# A nanobody against a DUF6483 family protein

The target is a DUF6483 family protein from Clostridiaceae, or possibly one domain of it.

Target sequence: MLTDDFIIEQSMMIIRFLKTALISPGGGFIEEVEDIPFQSPQLEIKKELESLMKQKEYCQAEDLLYEQLEQEESDDNLCLGLWFYNRLLGEDEKTMEEHNFGKDEILAGLKELESKKIDF

Starting nanobody, numbered sequentially along the chain: QVQLVESGGGSVQAGGSLRLSCAASGKLSSFQGVGWFRQAPGKEREGVAALNTKDGSTYYADSVKGRFTVSLDNAKNTVYLQMNSLKPEDTALYYCAAGRGHRSDFLNPNTYTYWGQGTQVTVSA

Modelled complex:
């Protein structure tokens, strides 16, 4: 069973790895995860994810993200995943749990993204 | 978007058996949760049987334990619900659903995103 401190530490470690391992849309390094310069079609998907998260539909948002990753495991789509989980770390934990999404699912999702990048 | 299509519903006498199938347009193994839900007239939708595609764990409502079996055939990209020893109270519209199955609550319909249109099961006394 994972503690909140362990979940946060492991999640941040994976975020740092992905930030350095992924190529930003348009090329170059990712400076700030919050400011990744998404282009179409990832920009439109990001807006949809933001809308779902604002409605507190976290499970549905994660499903949409993985629908994109199933189509193509590009750096652009992995950047979208990185952005998504980084945003969820800043969301209110009680609110997410009330809407069927636990903090441990952030770590699980980040581990899945990491495995996709490491395996090339 | 992923589309789910149920089949195999119908009418059967009490004590009989039916097998429901759910075919998907997207790979079912990419969803952490896949399962079957039902809604009888005047009742809320309830979880019947589900599985975690990552570790193979299965989950059943108490009312169907020992009678129903959920399974996934990855080669055919189809999830099944084998229903044995059917009772009139099993009469309902049965839905297939897929999603990430968040919080390991695989019988909670609120954690599922993609749904079929349903197939009717009617069990006569």
């Amino acid at each position: 069973m994972l503690t909140d401190d362990f979940i946060i530490e492991q999640s941040m470690m994976i975020i740092r790895f992905l930030k350095t391992a992924l190529i930003s849309p348009g090329g170059g390094f990712i400076e700030e995860v919050e400011d990744i310069p998404f282009q179409s079609p990832q920009l439109e998907i990001k807006k949809e994810l933001e809308s779902l998260m604002k409605q507190k539909e976290y499970c549905q948002a994660e499903d949409l993200l993985y629908e994109q990753l199933e189509q193509e495991e590009s750096d652009d789509n992995l950047c979208l995943g990185l952005w998504f989980y980084n945003r969820l770390l800043g969301e209110d934990e009680k609110t997410m749990e009330e809407h069927n999404f636990g903090k441990d699912e952030i770590l699980a999702g980040l581990k899945e993204l990491e495995s996709k990048k490491i395996d090339f | 978007q992923v589309q789910l299509v149920e089949s195999g519903g119908g009418s059967v006498q009490a004590g009989g058996s039916l097998r429901l199938s759910c075919a998907a347009s997207g790979k079912l193994s990419s969803f952490q949760g896949v399962g079957w839900f039902r809604q009888a007239p005047g009742k809320e939708r309830e979880g019947v049987a589900a599985l975690n595609t990552k570790d193979g764990s299965t989950y059943y409502a108490d009312s169907v334990k020992g009678r129903f079996t959920v399974s996934l055939d990855n080669a055919k990209n189809t999830v099944y619900l084998q229903m044995n020893s059917l009772k009139p109270e099993d009469t309902a519209l049965y839905y297939c659903a897929a999603g990430r199955g968040h919080r390991s609550d695989f019988l909670n319909p609120n954690t599922y995103t993609y749904w079929g249109q349903g197939t009717q099961v009617t069990v006569s006394a």

All structures and binding outcomes here are computed predictions, and none is an experimental measurement.

## The ends of CDR3 and a position in CDR1

How does predicted affinity change with Y114->N, at the end of the binder's CDR3? It falls. Neither the starting design nor the mutant settles into a reliable position on the target, so contacts cannot explain the drop. The starting design remains the reference, the best design so far and the base for the next mutation.

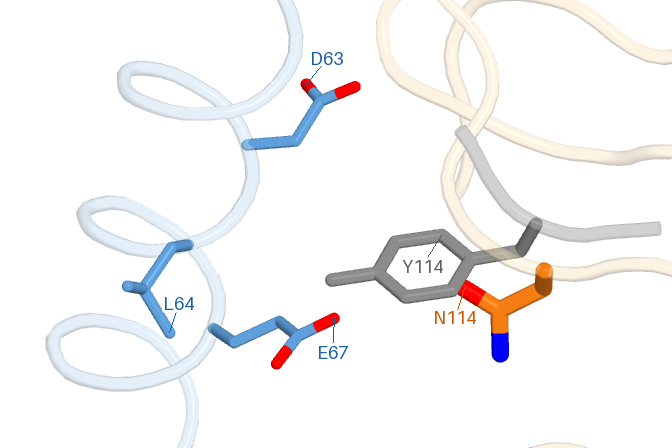
Y114->N is shown near target D63, L64 and E67, with the old side chain gray, the new one orange and target residues blue. Dashes in these pictures mark polar contacts in a single prediction; a bond that most other predictions lack is treated as absent in the text.

Consider G99->F, at the start of CDR3. Does it raise, lower or preserve predicted binding? It raises it, and this mutant becomes the reference. The binder now has a defined placement, although its F99 only grazes target D63. With so little direct contact, the ring may help by supporting the shape of CDR3 where glycine left it flexible.

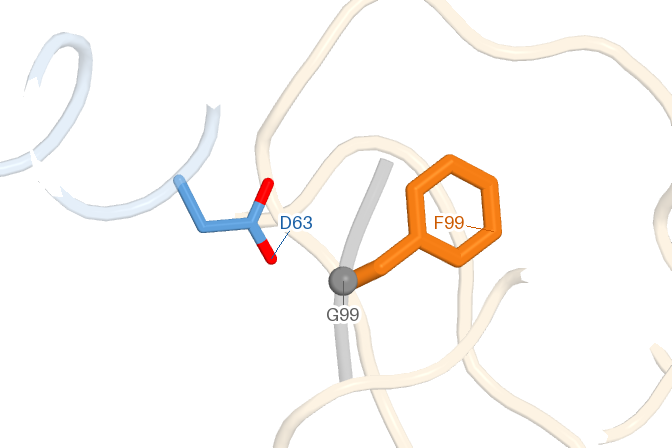
G99->F is shown beside target D63.

If the S30->T mutant were made in CDR1, would it lose grip on the target? No, its predicted grip stays about the same. Serine and threonine each offer a hydroxyl that hydrogen bonds to target E70. Threonine also rests against that glutamate, to no evident benefit, and the reference keeps S30.

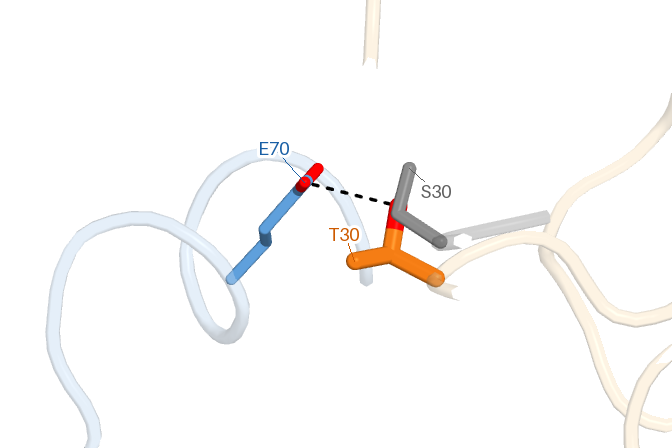
S30->T is shown beside target E70.

## Inside the CDR3 loop

Does G101->P make the binder stickier? No, it is predicted to be far less sticky. In the reference, the backbone of G101 hydrogen bonds to target D63, whereas the mutant has no dependable docking position. Proline lacks a backbone NH and restricts how the chain bends, and either could spoil a close approach to the acidic side chain. Glycine stays.

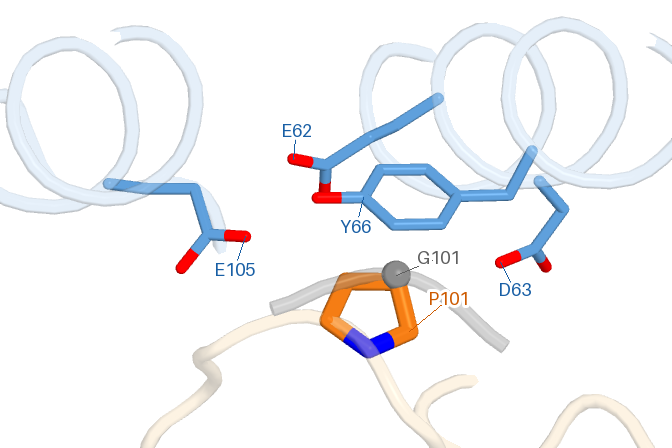
G101->P is shown with target E62, D63, Y66 and E105.

Suppose N110->G were present. Would the nanobody become a poorer binder? No, it is predicted to be a better one, and this mutant becomes the reference. The asparagine leaned against N100 in a target loop, while the glycine hydrogen bonds to it through the backbone. Binder H102 also gains a backbone hydrogen bond to target E62, although binder T111 and Y114 lose their bonds to target N100 and E67, respectively. Removing the side chain may let CDR3 seat itself more comfortably.

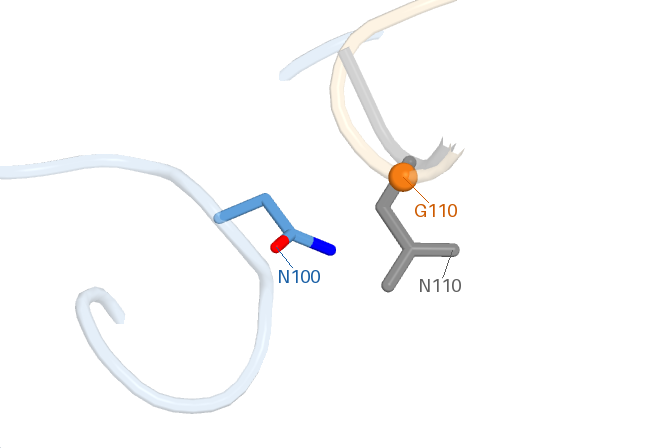
N110->G is shown beside target N100.

What happens to predicted affinity with G101->E? It falls steeply. The backbone bond to target D63 disappears, and the glutamate lies against target Y66 with its negative charge close to target E112. Binder R100 and H102 find new contacts, but H102 and S104 lose their backbone bonds to target E62 and E105, and binder R103 leaves target F101. Charge repulsion probably contributes, yet uncharged proline also fares badly, which suggests a need for glycine's small size and flexibility. The reference keeps G101.

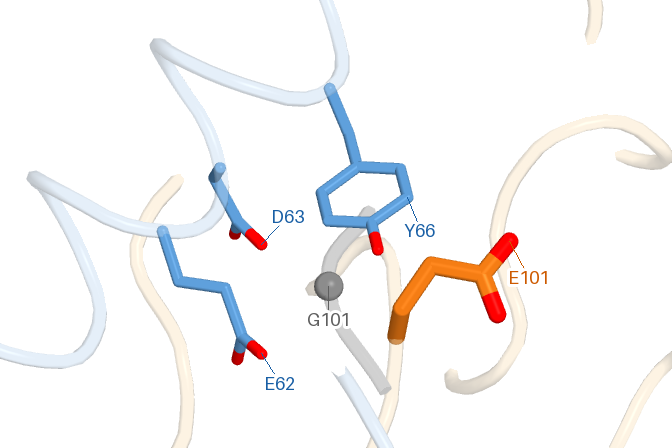
G101->E is shown with target E62, D63 and Y66.

Consider T111->N. Is predicted binding raised, lowered or preserved? It is lowered sharply, so threonine stays. Binder T111 only brushes target C59 and N100, yet with asparagine the binder can no longer be placed reliably. Such light contacts do not explain so large a loss, and threonine may instead help shape the loop.

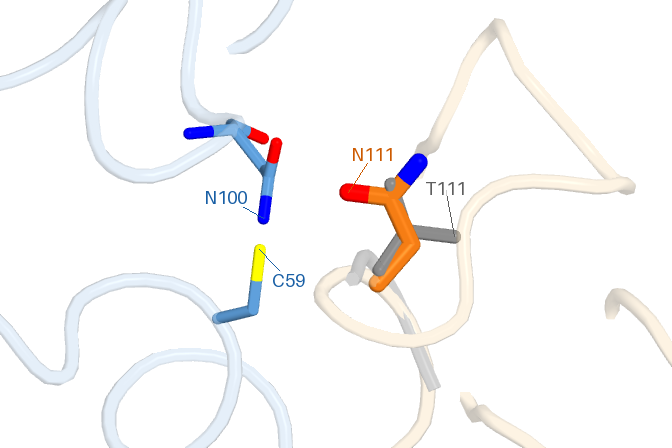
T111->N is shown with target C59 and N100.

## Side chains in CDR1 and CDR3

Would the S30->D mutant lose its hold on the target? No, its predicted hold is about unchanged. Serine's hydrogen bond to target E70 gives way to a negative charge near that same glutamate. This would ordinarily be unfavorable, so the position seems to contribute little, perhaps because water screens the charges. The reference is unchanged.

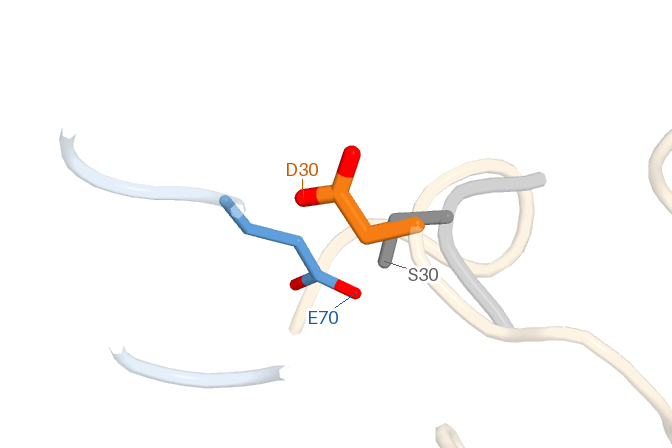
S30->D is shown beside target E70.

Does N108->F, in the binder's CDR3, make it stickier? No, the prediction is much less sticky, and asparagine stays. Its hydrogen bond to target N100 is replaced by contact with the phenyl ring, and binder G110 loses its backbone bond to the same residue. Binder R100 gains contact with target Y66 and binder Y114 bonds to target E67, without making up the loss. A bulky, nonpolar ring may be a poor fit beside this polar loop residue.

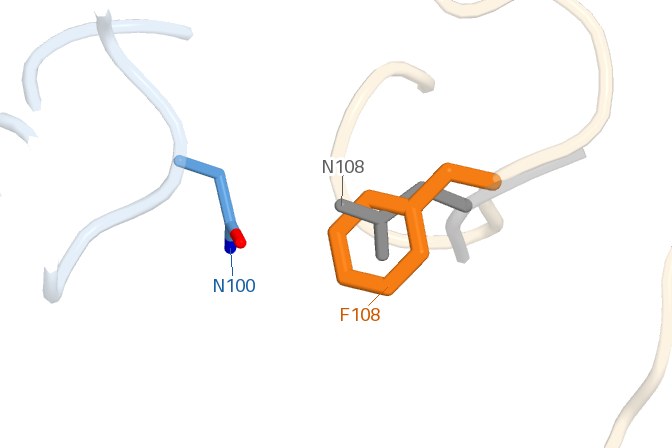
N108->F is shown beside target N100.

Suppose the binder carried N108->Q instead. Would it be a poorer binder? No, it is predicted to be about as good as before, and the reference keeps N108. The longer amide only skims target N100, and binder G110 and H102 lose their backbone bonds to target N100 and E62. Binder R100 and Y114 gain the same contacts as in the phenylalanine mutant. Since glutamine also gives up the hydrogen bonds to target N100, their loss alone cannot explain phenylalanine's result. Ring shape or lack of polarity is the likelier cause.

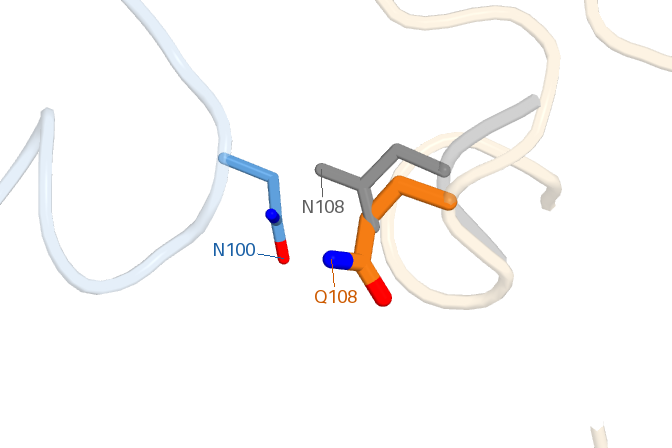
N108->Q is shown beside target N100.

How does predicted affinity respond to F99->W? It falls, so phenylalanine stays. Either ring makes only glancing contact with target D63, and the contacts therefore offer no explanation. Tryptophan may be too large for the space that phenylalanine fills at the base of CDR3.

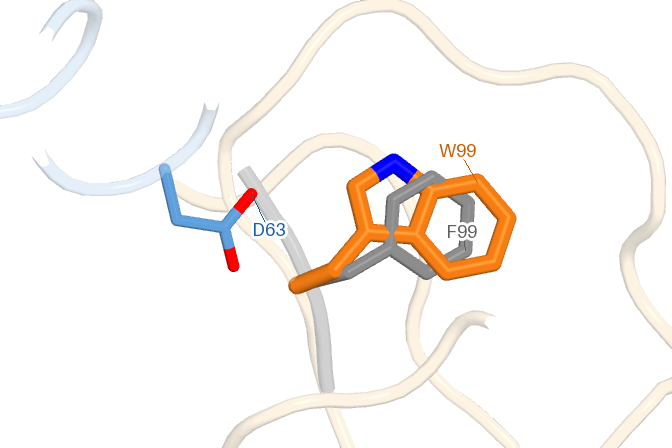
F99->W is shown beside target D63.

Consider S30->G. Does it raise, lower or preserve predicted binding? It roughly preserves it, and the reference keeps serine. Glycine gives up the hydrogen bond to target E70 and hardly reaches that residue. With threonine, aspartate and glycine all tolerated, this bond appears dispensable.

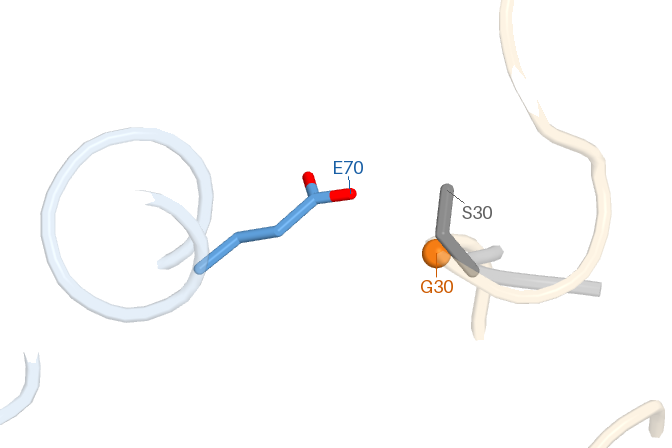
S30->G is shown beside target E70.

## The middle of CDR3 and its flanks

If the S104->I mutant were made, would its grip loosen? Yes, it is predicted to loosen, and serine stays. Binder S104 hydrogen bonds to target E105 through its side chain and its backbone. Isoleucine keeps the backbone bond and presses against target D104 and E105, an acidic setting for a hydrocarbon side chain. Binder T111 moves against target C59, but binder R103 loses its packing with target F101 and E105. The added bulk may be displacing the neighboring arginine.

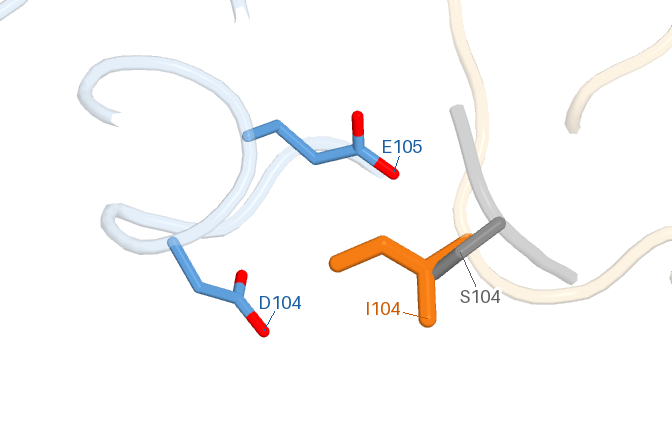
S104->I is shown with target D104 and E105.

Does S104->T make the binder stickier? No, it is predicted to be less sticky, and the reference is unchanged. Threonine retains serine's hydrogen bonding to target E105 and adds packing against it, yet binder R103 again parts from target F101. Keeping the hydroxyl is evidently not enough. Threonine and isoleucine each branch next to the backbone, and that shared shape may be what disturbs the loop.

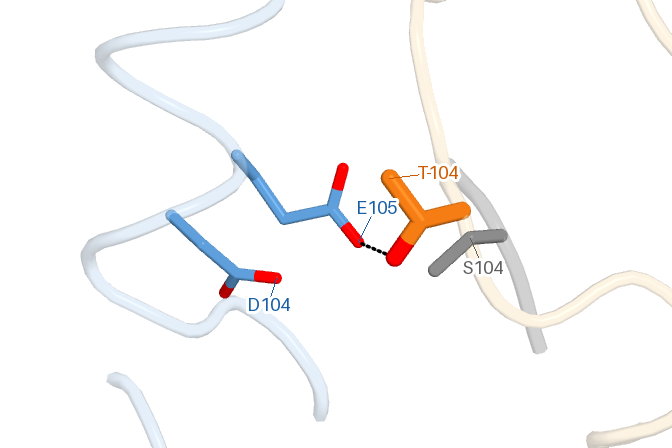
S104->T is shown with target D104 and E105.

Suppose T111->S were present. Would this be a poorer binder? Yes, a poorer one is predicted, so threonine stays. Serine keeps a faint contact with target C59 but no longer reaches target N100. Binder R103 stops packing against target F101 and E105, and binder G110 loses its bond to target N100, while binder R100 and Y114 pick up target Y66 and E67. Removing a single methyl group thus has effects along the loop. Together with the asparagine mutant, this suggests that threonine's branched shape helps position CDR3.

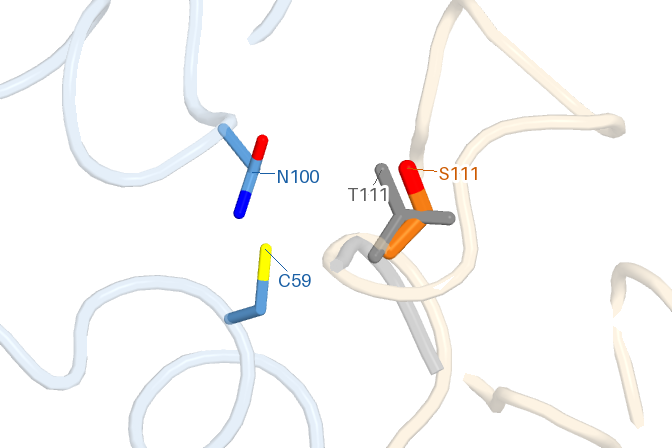
T111->S is shown with target C59 and N100.

What does R103->T do to predicted affinity? It lowers it greatly, and arginine stays. Binder R103 forms salt bridges with target E62 and D63, hydrogen bonds to the backbone of target C59, and lies against target C59, F101 and E105. The mutant has no reliable placement at all. Short, uncharged threonine offers neither the reach nor the positive charge, so the arginine is probably an anchor in this acidic patch.

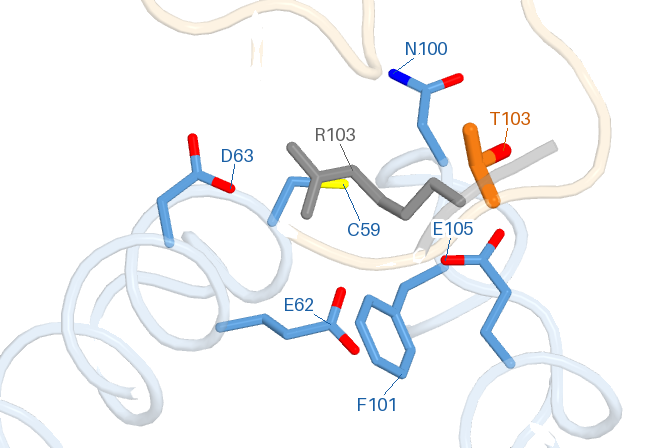
R103->T is shown with target C59, E62, D63, N100, F101 and E105.

Consider H102->M. Is predicted binding raised, lowered or preserved? It is raised by a wide margin, and this mutant becomes the reference. Methionine keeps histidine's backbone bond to target E62 and its packing against target A108 and E112, and extends that packing to target Y66 and G109. A flexible, nonpolar chain seems to fit between these helices better than a rigid, polar ring. Binder S30 and R100 also settle against target E70 and Y66, respectively. Binder S104 loses its hydrogen bonds to target E105, so those are apparently not essential.

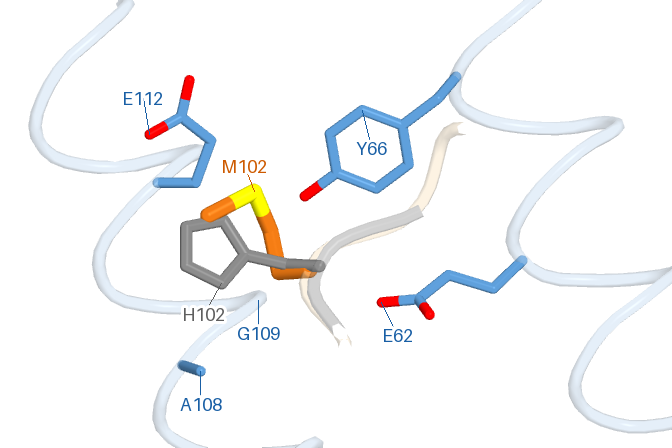
H102->M is shown with target E62, Y66, A108, G109 and E112.

Would the F99->V mutant lose grip on the target? Yes, its predicted grip is far looser, and phenylalanine stays. F99 only grazes target D63, and valine makes no lasting contact. The larger changes lie further along CDR3, where binder G101 and M102 lose their backbone bonds to target D63 and E62, and M102 leaves target Y66. Binder R103 gains a salt bridge and binder S104 regains hydrogen bonds, all with target E105, but these do not compensate. Glycine, valine and tryptophan all trail phenylalanine, which suggests that its size and shape brace the loop.

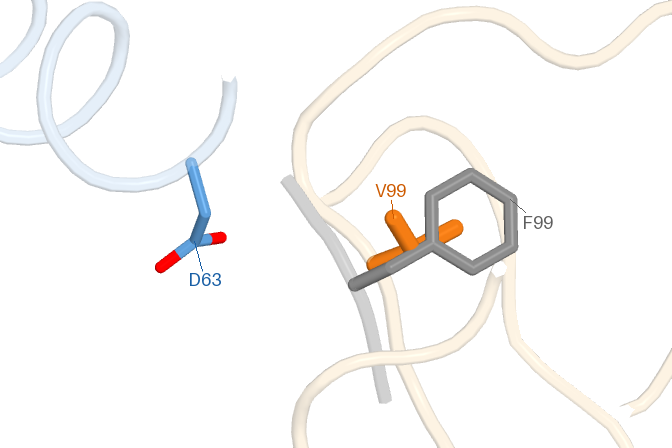
F99->V is shown beside target D63.

## The interface as a whole

The best design carries G99->F, N110->G and H102->M. It has a confidently modelled interface and is predicted to bind far better than the starting nanobody.

Final sequence: QVQLVESGGGSVQAGGSLRLSCAASGKLSSFQGVGWFRQAPGKEREGVAALNTKDGSTYYADSVKGRFTVSLDNAKNTVYLQMNSLKPEDTALYYCAAFRGMRSDFLNPGTYTYWGQGTQVTVSA

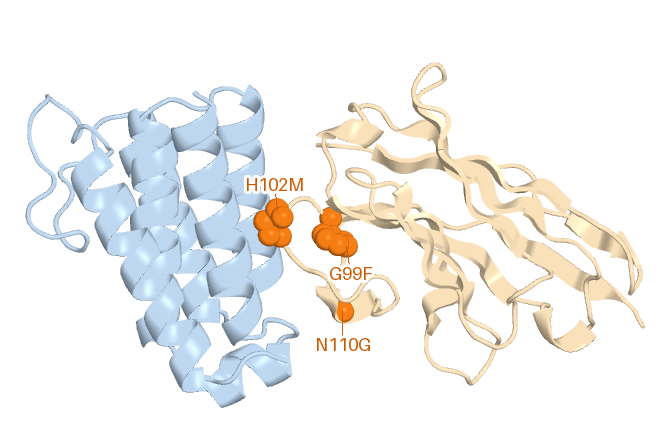
The final complex is shown with the target pale blue, the binder pale orange and the side chains that differ from the start as orange spheres.

The predictions favor a binder whose CDR3 carries the interface, with binder positions 100 to 103 laid against the target's acidic helical surface. Position 103 favors a long, positive arginine for target E62 and D63. Position 102 favors flexible, nonpolar methionine against target Y66, A108, G109 and E112, and position 101 favors glycine, whose backbone bonds to target D63.

Binder R100 forms a salt bridge with target E70, bonds through its backbone to target D63, and packs along target D63, Y66 and E67. Binder T113 hydrogen bonds to target D63 and rests against target C59, Q60 and D63. Neither position was mutated, so their importance is inferred from contacts alone. Binder Y114 also lies against target D63.

Around this core, the predictions favor residues that seem to hold CDR3 in shape: phenylalanine at binder position 99, serine at 104, glycine at 110 and threonine at 111. Binder position 108 accepts either amide side chain beside target N100, and position 30 tolerates every substitution tried.

The predictions argue against proline or glutamate at binder position 101, branched side chains at 104, a phenyl ring at 108, asparagine at 114, and the replacements tried for F99, R103 and T111. An extra contact or hydrogen bond appears to be worth little if it unsettles the core of the loop.